Reading an antibody interface on a heavy-metal-associated domain

The surface covered by this binder spans two helices and the neighbouring loops and strands of a heavy-metal-associated domain-containing protein from Blautia sp. The binder is an antibody Fv. Every structure and effect described here comes from a computer prediction of the interface, and none is measured.

Target sequence: NKTLVKVTVNVEGMMCGHCEAHVNKAIQAAFGAEDVVSSHENGTTVFSVPEKVDEAKVEEVIKEAGYEFKGITQE

Starting design: VH: QVQLQQPGAELVKPGASVKLSCKASGYTFTKDVAHWVKQRPGRGLEWIGRIDTAKDKTAYNEKFKSKATLTVDKPSSTAYMALSSLTSADSAVYYCARALHEDYYVLHYWGQGTTLTVSS VL: QAVVTQESALTTSPGETVTLTCRSSTGAIKDYSPVNWVQEKPDHLFTGLIGGMFERIPGVPARFSGSLIGDKAALTITGGQTEDEAIYFCALMRNGELVFGGGTKLTVL

A model of the two together, with the target as the first chain:
């Protein structure tokens, strides 16, 4: 049974919808994920992938996009 | 025509504190970000920190966390930076730069800087 | 502790195209990396040129453009003019903080 891994990233520094779109683009570019959802109100970015991602790579992508990485959960 | 007004100069004694101002005019900045930048001769530019004027949230360069405190007065569109326990190393030109709402990392507008001299 | 590196000086002539570069010690600059280019002219006159994801700030002459060249951010001045003689800083927004390069002194002869 194929089960996608849900990745939830805690992100600080997003201020509005433009910031959400920016983080979505960065995650899409780095991991090829579609349907990335970022919420500046919740401080989260959520996406799904076929296999667990390298958490250090996610942290680097968030930092390089200009935001603060505050944690990650993969399930 | 957007203008960021900073006092041209401040002269203070070592050990004192100072509060530098950056007043925006030309339109109302109800949702912007004020950045503060230090320039010393031969040392380039150092980012001190920023404050989101709508949410009163701050971020600081670690080097300046114990030196600088950023605040805003929204009715007057004025951002402030307080510098404490001044030494000669704090003598510099201090700029404010304001970022428009959704592009907080874009340095749209710059003040002309305040020259701070810390001297006995 | 990112270090941002720029050429210390470049020389060009009126009408020529010149490209200034900006490199990060943390790795390749990405097309989603926020990069600012700022011009300093005499008496501490700072003007923002490029911001966000390589976009010209409104009101900036069209001869200024931002781009990504390999691993580096680039500021290109197409058809440079004598008034473009200035110091040009890049600044990267990384991990919620801005880091400035050392600046490039552009001489136009």
């Amino acid at each position: 049974n194929k089960t996608l891994v849900k990745v939830t990233v805690n992100v600080e520094g997003m201020m509005c919808g433009h910031c959400e779109a920016h983080v979505n683009k960065a995650i899409q570019a780095a991991f090829g994920a579609e349907d990335v959802v970022s919420s500046h109100e919740n401080g989260t970015t959520v996406f799904s992938v076929p296999e667990k991602v390298d958490e250090a790579k996610v942290e680097e992508v968030i930092k390089e996009a200009g935001y603060e990485f505050k944690g990650i959960t993969q399930e | 025509q957007v203008q960021l007004q900073q006092p041209g100069a401040e002269l203070v004694k070592p050990g004192a504190s100072v509060k530098l101002s950056c007043k925006a005019s030309g339109y109302t900045f109800t949702k912007d970000v004020a950045h503060w930048v230090k320039q010393r001769p031969g040392r380039g530019l150092e980012w001190i920190g920023r404050i989101d004027t709508a949410k009163d949230k701050t971020a600081y360069n670690e080097k300046f966390k114990s030196k600088a405190t950023l605040t805003v007065d929204k009715p007057s569109s004025t951002a402030y930076m307080a510098l404490s326990s001044l030494t000669s190393a704090d003598s510099a030109v201090y700029y404010c730069a304001r970022a428009l709402h959704e592009d907080y990392y874009v340095l749209h507008y710059w003040g002309q800087g305040t020259t701070l001299t810390v001297s006995s | 502790q990112a270090v941002v590196t720029q050429e210390s000086a470049l020389t060009t002539s009126p009408g020529e195209t010149v490209t200034l570069t900006c490199r990060s010690s943390t790795g390749a600059i990405k097309d989603y990396s926020p990069v600012n280019w700022v011009q300093e002219k005499p008496d501490h006159l700072f003007t923002g040129l490029i911001g966000g994801m390589f976009e010209r700030i409104p009101g900036v002459p069209a001869r200024f453009s931002g781009s990504l060249i390999g691993d580096k951010a680039a500021l290109t001045i197409t058809g440079g003019q004598t008034e473009d003689e200035a110091i040009y800083f890049c600044a990267l927004m990384r991990n919620g903080e801005l880091v400035f390069g050392g600046g490039t002194k552009l001489t136009v002869l």

Binder residues carry the prefix H: for the heavy chain or L: for the light, and are numbered sequentially along each chain. Residues without a prefix, such as histidine H22, belong to the target. Each variant is made from the best design so far, called the parent, and compared with it.

1. In CDR-H3, H:Y104 packs against M15, C19 and Y67 and hydrogen-bonds to the G66 backbone. What does H:Y104P do? The variant is a better predicted binder and becomes the parent. Proline rests on M15, C16 and C19, while H:Y105 gives up its hydrogen bond to H22, bonds to the G13 backbone and lies against M15 and Y67. The compact ring may suit this sulfur-rich patch and help its neighbour settle.

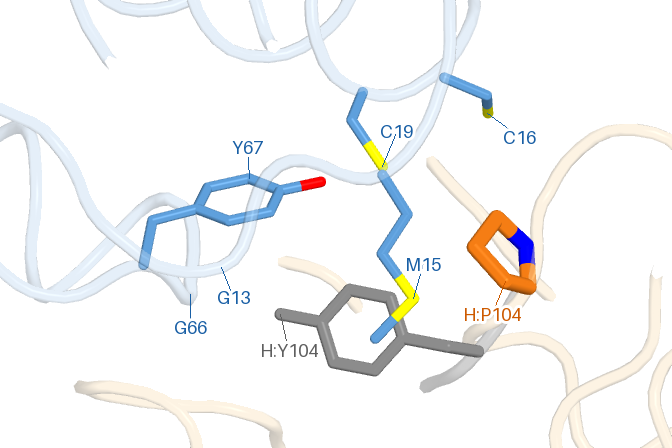
H:Y104P near G13, M15, C16, C19, G66 and Y67, with the old side chain gray, the new one orange and target residues blue. Dashes in these pictures mark polar contacts in a single prediction; only those that persist from model to model count as bonds in the text.

2. L:M53 in CDR-L2 lies against H22 and K25, while L:R94 in CDR-L3 forms a salt bridge with E60 and touches K63. How does L:M53D + L:R94Y fare? It ranks better, and both mutations are carried forward. The aspartate hydrogen-bonds to H22, and the tyrosine bonds to E60 and covers K63 and E64. L:T26 gains a bond to E64, though L:Y32 loses its backbone bond to H22. Either substitution may supply the benefit.

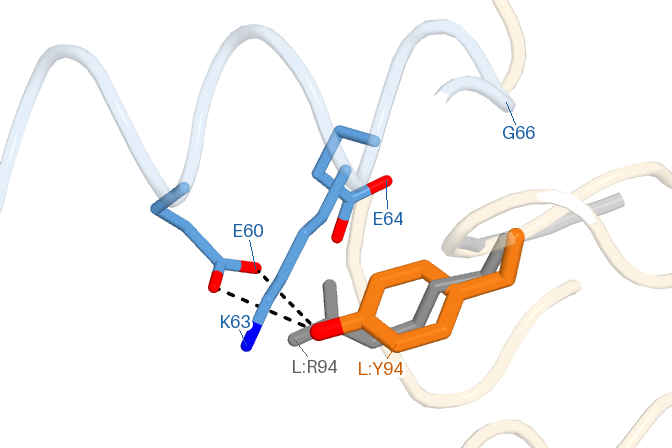
L:R94Y with target residues E60, K63, E64 and G66.

3. H:R50 in CDR-H2 rests on M15, and L:N95 in CDR-L3 packs on K63 and forms a backbone-to-backbone hydrogen bond with it. What follows from H:R50V + L:N95D? The result is a poorer predicted binder, so the parent stays. Both new residues keep the old contacts, which leaves the decline unexplained.

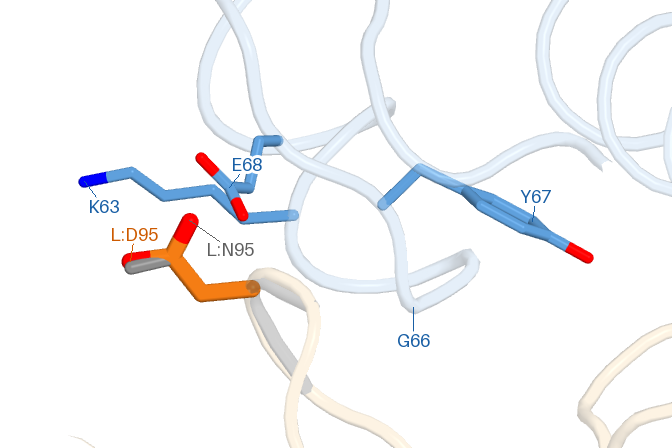
L:N95D beside K63, G66, Y67 and E68.

4. In CDR-H3, H:H101 only grazes M15 and C16, and H:D103 hydrogen-bonds to H18. How does H:H101F + H:D103L compare? It ranks about the same and is not adopted. Phenylalanine remains at the margin, and leucine leans on H18. Nonpolar contact there may make up for the lost bond.

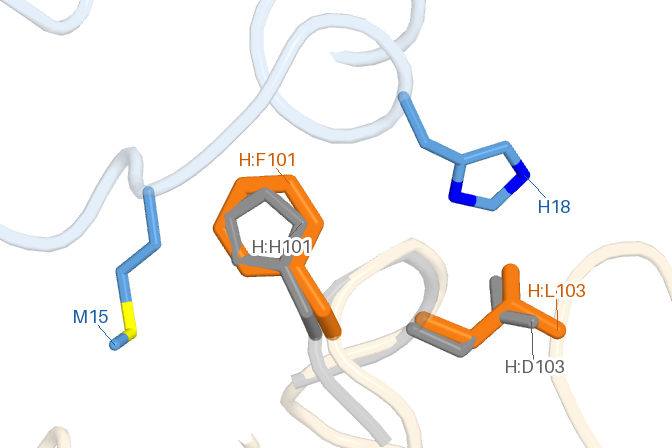
H:H101F + H:D103L with M15 and H18.

5. H:K57 in CDR-H2 makes a salt bridge with E12, and L:Y32 in CDR-L1 lies along H22, K25 and A26 of one helix. What happens with H:K57P + L:Y32P? The variant ranks worse and is dropped. H:P57 has no lasting target contact, L:P32 misses A26, and the bond from L:T26 to E64 disappears. The lost charge pair, the reduced packing or altered loop shapes could be responsible.

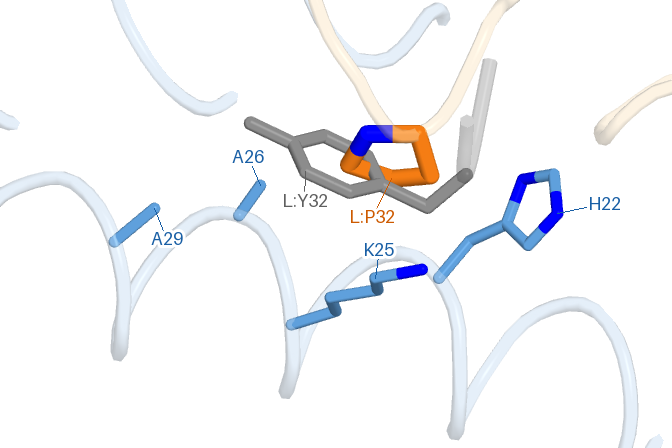
L:Y32P facing H22, K25, A26 and A29.

6. L:G96 in CDR-L3 hydrogen-bonds to G66, backbone to backbone. What is the effect of L:G96N? Predicted binding is essentially unchanged, and the parent is retained. Asparagine keeps the bond and reaches E68, while H:Y105 loses its bond to G13. There seems to be room for this side chain, with no net benefit.

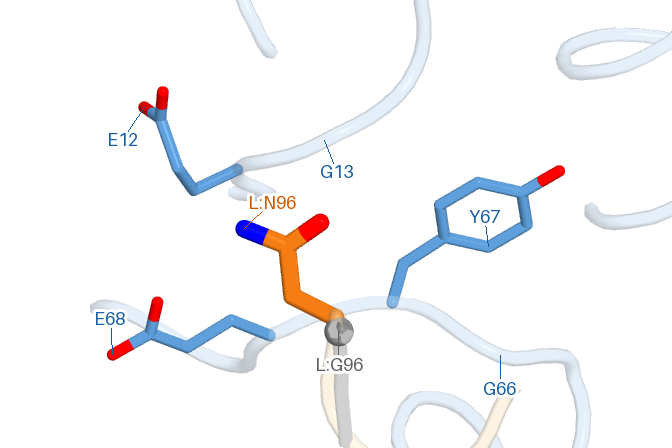
L:G96N among E12, G13, G66, Y67 and E68.

7. L:Y32 spans H22, K25 and A26. Where does L:Y32D alone leave the design? It is a poorer predicted binder and is set aside. Aspartate touches only K25, and L:D53 loses its bond to H22, although L:D31 gains a salt bridge with K25. This single mutation suggests that the broad tyrosine ring covers the helix in a way a small charged group cannot.

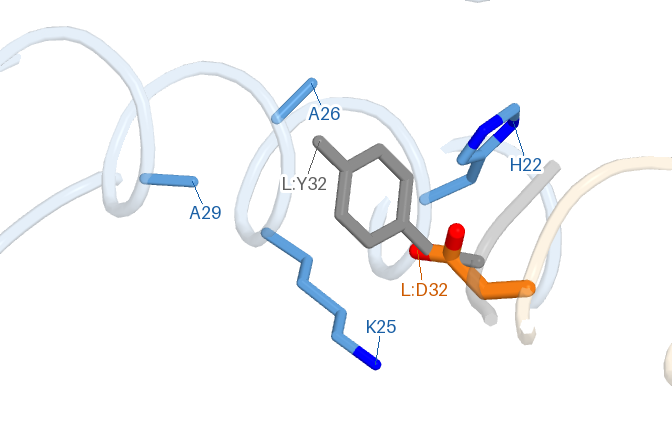
L:Y32D with H22, K25, A26 and A29.

8. H:P104 sits on M15, C16 and C19, and L:P34 in CDR-L1 just brushes H22 and A65. What comes of H:P104W + L:P34W? The variant ranks level with the parent, which stays. H:W104 trades C16 for Y67, and L:W34 packs against H22 and hydrogen-bonds to it. L:K30 gains a salt bridge with E64, but the bonds from H:Y105 to G13 and L:T26 to E64 go. Both large rings appear to fit, with gains and losses perhaps cancelling.

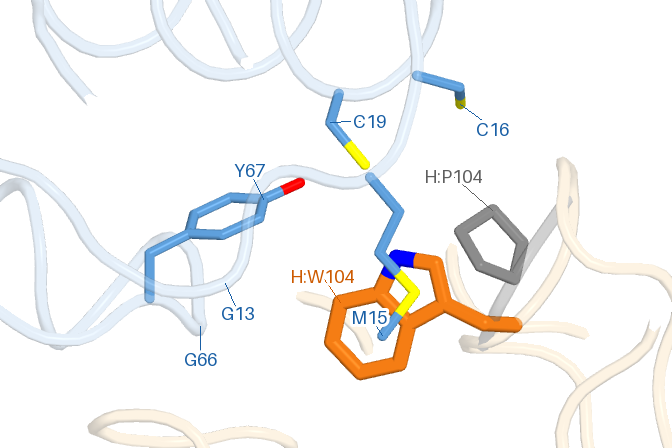
H:P104W near G13, M15, C16, C19, G66 and Y67.

9. L:Y32 covers H22, K25 and A26, while L:Y94 bonds to E60 and packs on K63 and E64. How does L:Y32I + L:Y94F rank? Far worse, and it is discarded. Isoleucine misses H22, and phenylalanine keeps the packing but lacks the hydroxyl that bonds to E60. Hydrophobic character alone seems insufficient for at least one of these positions.

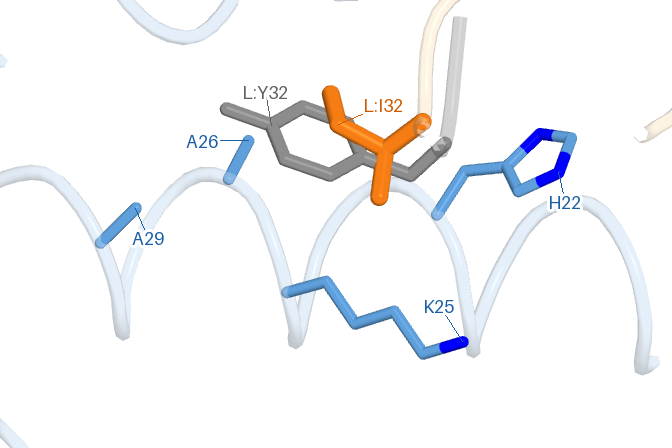
L:Y32I opposite H22, K25, A26 and A29.

10. H:R50 touches M15, and L:N95 meets K63 through packing and a backbone bond. What does H:R50K + L:N95E bring? This is a much poorer predicted binder, so the parent stands. Lysine hardly reaches M15, while glutamate keeps the K63 contacts and adds a salt bridge. Weaker cover of M15 may matter, or an acid may be unfavourable at L:95 despite the charge pair.

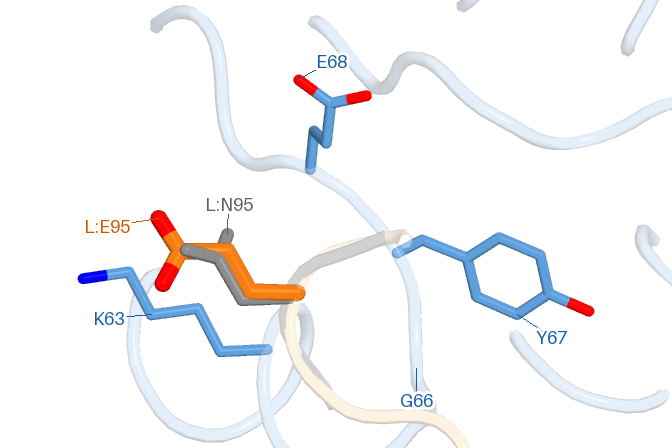
L:N95E beside K63, G66, Y67 and E68.

11. H:Y105 bonds to the G13 backbone and packs on M15, while L:N95 holds K63. What about H:Y105M + L:N95E? The pair ranks far worse and is not kept. Methionine loses the G13 bond and scarcely meets M15, and glutamate again bridges to K63. Losing the ring is a plausible cause, but L:N95E is now common to two large declines and may contribute.

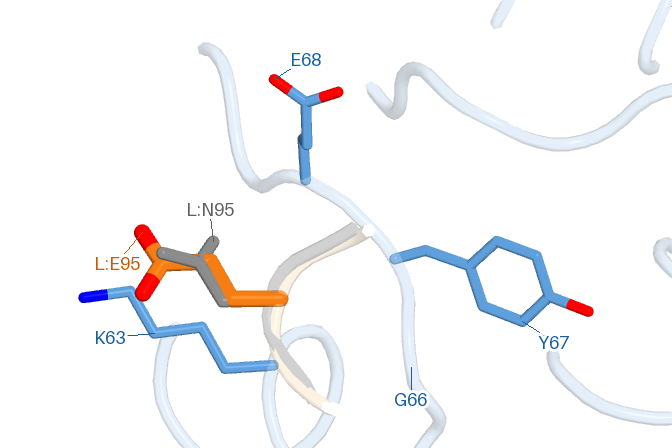
L:N95E with target residues K63, G66, Y67 and E68.

12. H:D103 bonds to H18, and L:Y32 rests on H22, K25 and A26. How does the design respond to H:D103G + L:Y32A? It becomes a far poorer predicted binder, and neither mutation is retained. Glycine only skims C16 and C19, alanine touches just A26, and H:P104 comes away from both cysteines. Besides removing contacts, the pair may loosen CDR-H3, since glycine adds flexibility.

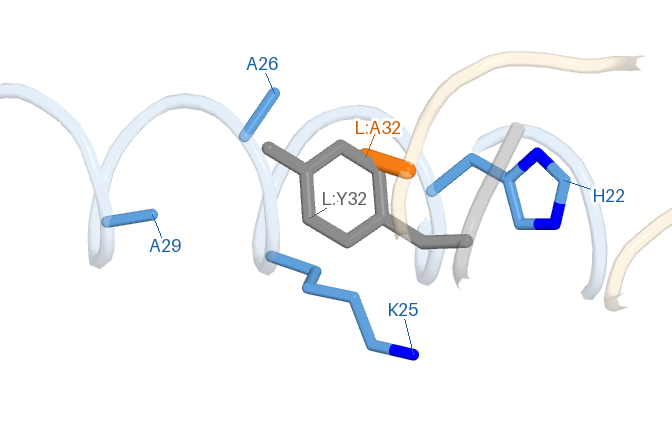
L:Y32A facing H22, K25, A26 and A29.

13. L:G27 in CDR-L1 is barely in contact with E64, and L:Y32 packs on H22, K25 and A26. What results from L:G27D + L:Y32H? The variant ranks far worse and is dropped. Aspartate touches E64 and sits close to the negative charges of both E60 and E64, and L:T26 loses its bond. Histidine misses H22. Charge repulsion probably adds to the cost of reduced packing.

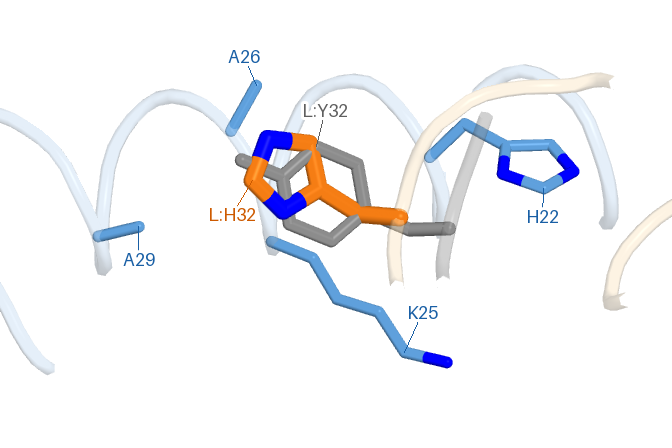
L:Y32H with H22, K25, A26 and A29.

14. H:Y105 contacts G13 and M15, and L:Y32 contacts H22, K25 and A26. How does H:Y105G + L:Y32H compare? It is a poorer predicted binder, leaving the parent in place. Glycine makes no stable contact, histidine again misses H22, and H:P104 leaves C16. Either lost tyrosine could account for this. The contacts do not explain why the decline is smaller than with H:Y105M + L:N95E.

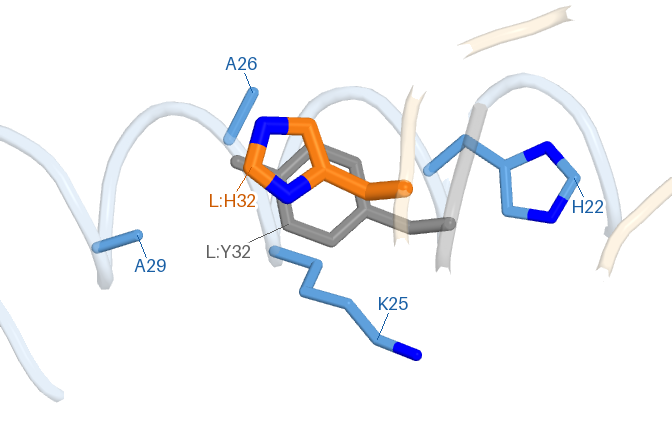
L:Y32H opposite target residues H22, K25, A26 and A29.

15. L:G27 grazes E64, and L:M93 in CDR-L3 packs on G66 and Y67. What does L:G27A + L:M93N do? It ranks worse and is set aside. Alanine now packs on E64, while asparagine keeps G66 but loses Y67. A shorter polar side chain may suit that aromatic neighbour less well, though the alanine could also be at fault.

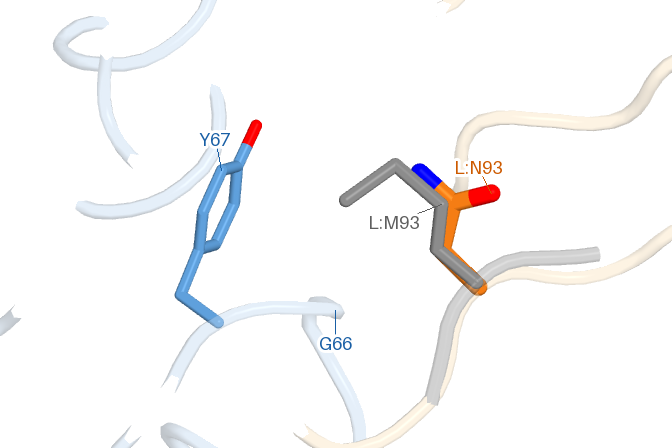
L:M93N with G66 and Y67.

16. L:S33 in CDR-L1 has no persistent contact in the parent, and L:M93 lies on G66 and Y67. How does L:S33N + L:M93L fare? The variant is a better predicted binder and takes over as parent. Asparagine hydrogen-bonds to the E64 backbone, leucine preserves both packing contacts, and L:Y32 regains its backbone bond to H22. The added bonds offer a likely explanation, but neither mutation is tested alone.

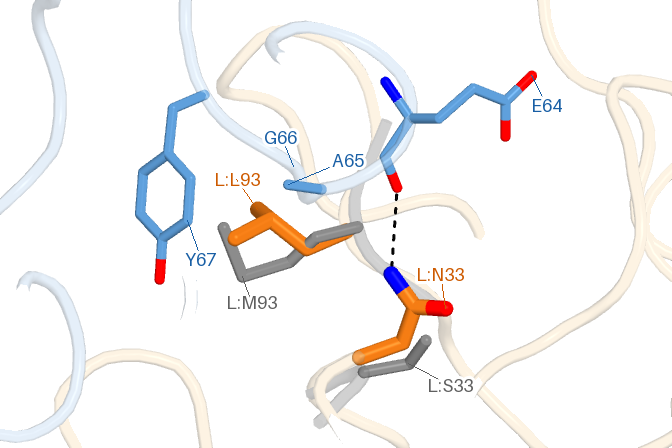
L:S33N + L:M93L near E64, A65, G66 and Y67.

17. H:Y105 bonds to G13 and packs on M15, and L:G96 pairs with the G66 backbone. What follows from H:Y105I + L:G96A? The design ranks far worse, so the parent stays. Alanine keeps the G66 bond, but isoleucine has no steady contact, H:V33 leaves M15, and H:E102 loses a backbone bond to H18. Because L:96 accepted asparagine earlier, the missing tyrosine is the likelier cause.

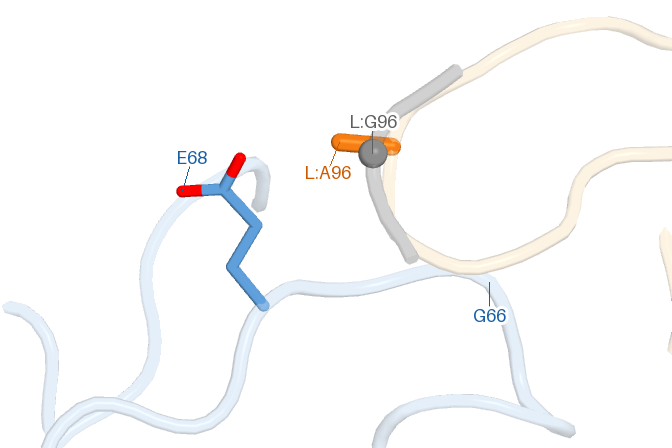
L:G96A beside G66 and E68.

18. H:E102 in CDR-H3 hydrogen-bonds to H18 through its backbone. What is the effect of H:E102V? The variant ranks about the same and is not carried forward. Valine makes the same bond, which suggests that the main chain matters more here than the side chain.

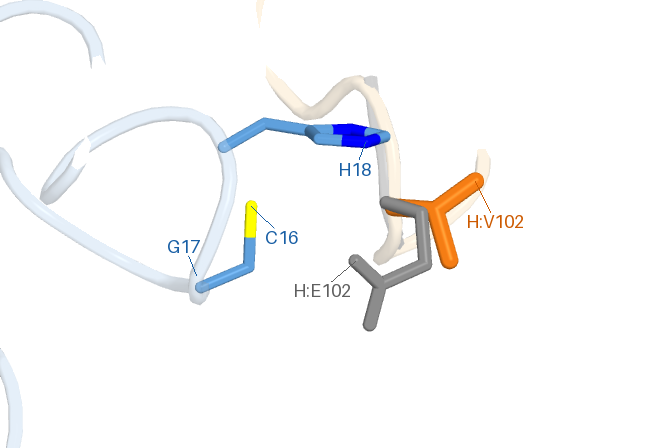
H:E102V near C16, G17 and H18.

The best design overall is variant 16, carrying H:Y104P + L:S33N + L:M53D + L:M93L + L:R94Y. It is a far better predicted binder than the start, and its interface is modelled with confidence.

Final design: VH: QVQLQQPGAELVKPGASVKLSCKASGYTFTKDVAHWVKQRPGRGLEWIGRIDTAKDKTAYNEKFKSKATLTVDKPSSTAYMALSSLTSADSAVYYCARALHEDPYVLHYWGQGTTLTVSS VL: QAVVTQESALTTSPGETVTLTCRSSTGAIKDYNPVNWVQEKPDHLFTGLIGGDFERIPGVPARFSGSLIGDKAALTITGGQTEDEAIYFCALLYNGELVFGGGTKLTVL

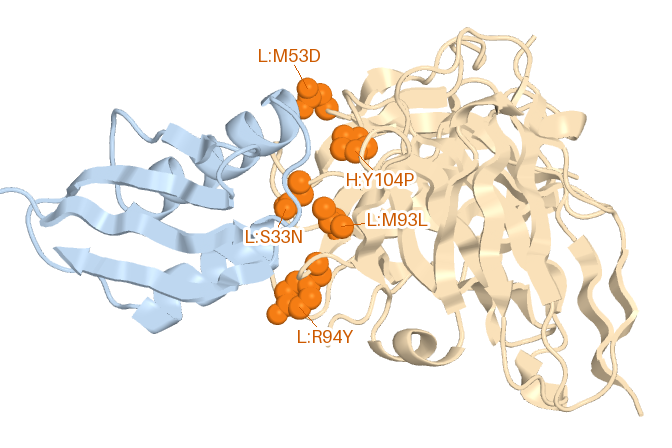
The whole final complex, with the target pale blue, the binder pale orange and side chains that differ from the start as orange spheres.

Around M15, C16 and C19, the predictions favor close packing, with proline preferred to tyrosine at H:104 and tyrosine kept at H:105. H:V33 and H:R50 complete the cover of M15. Nearby, H:D103 bonds to H18, and H:K55 and H:K57 pair with E41 and E12. Along H22, K25 and A26, they favor tyrosine at L:32, since every variant replacing it ranks lower, though only aspartate is tested alone.

From K63 to Y67, the predictions favor backbone hydrogen bonds backed by packing: asparagines at L:33 and L:95, tyrosine at L:94 and a nonpolar side chain such as leucine at L:93. L:96 and H:102 bond through their own backbones and tolerate some change. Aspartate at L:53 is part of an improving pair, although its bond to H22 is not among the final contacts.

The predictions argue against giving up L:Y32 or H:Y105 and against placing an acid at L:27, beside E60 and E64. Variants with an acid at L:95 also rank lower, even when it forms a salt bridge with K63. Most of these cautions come from paired mutations, so the share of each position remains uncertain.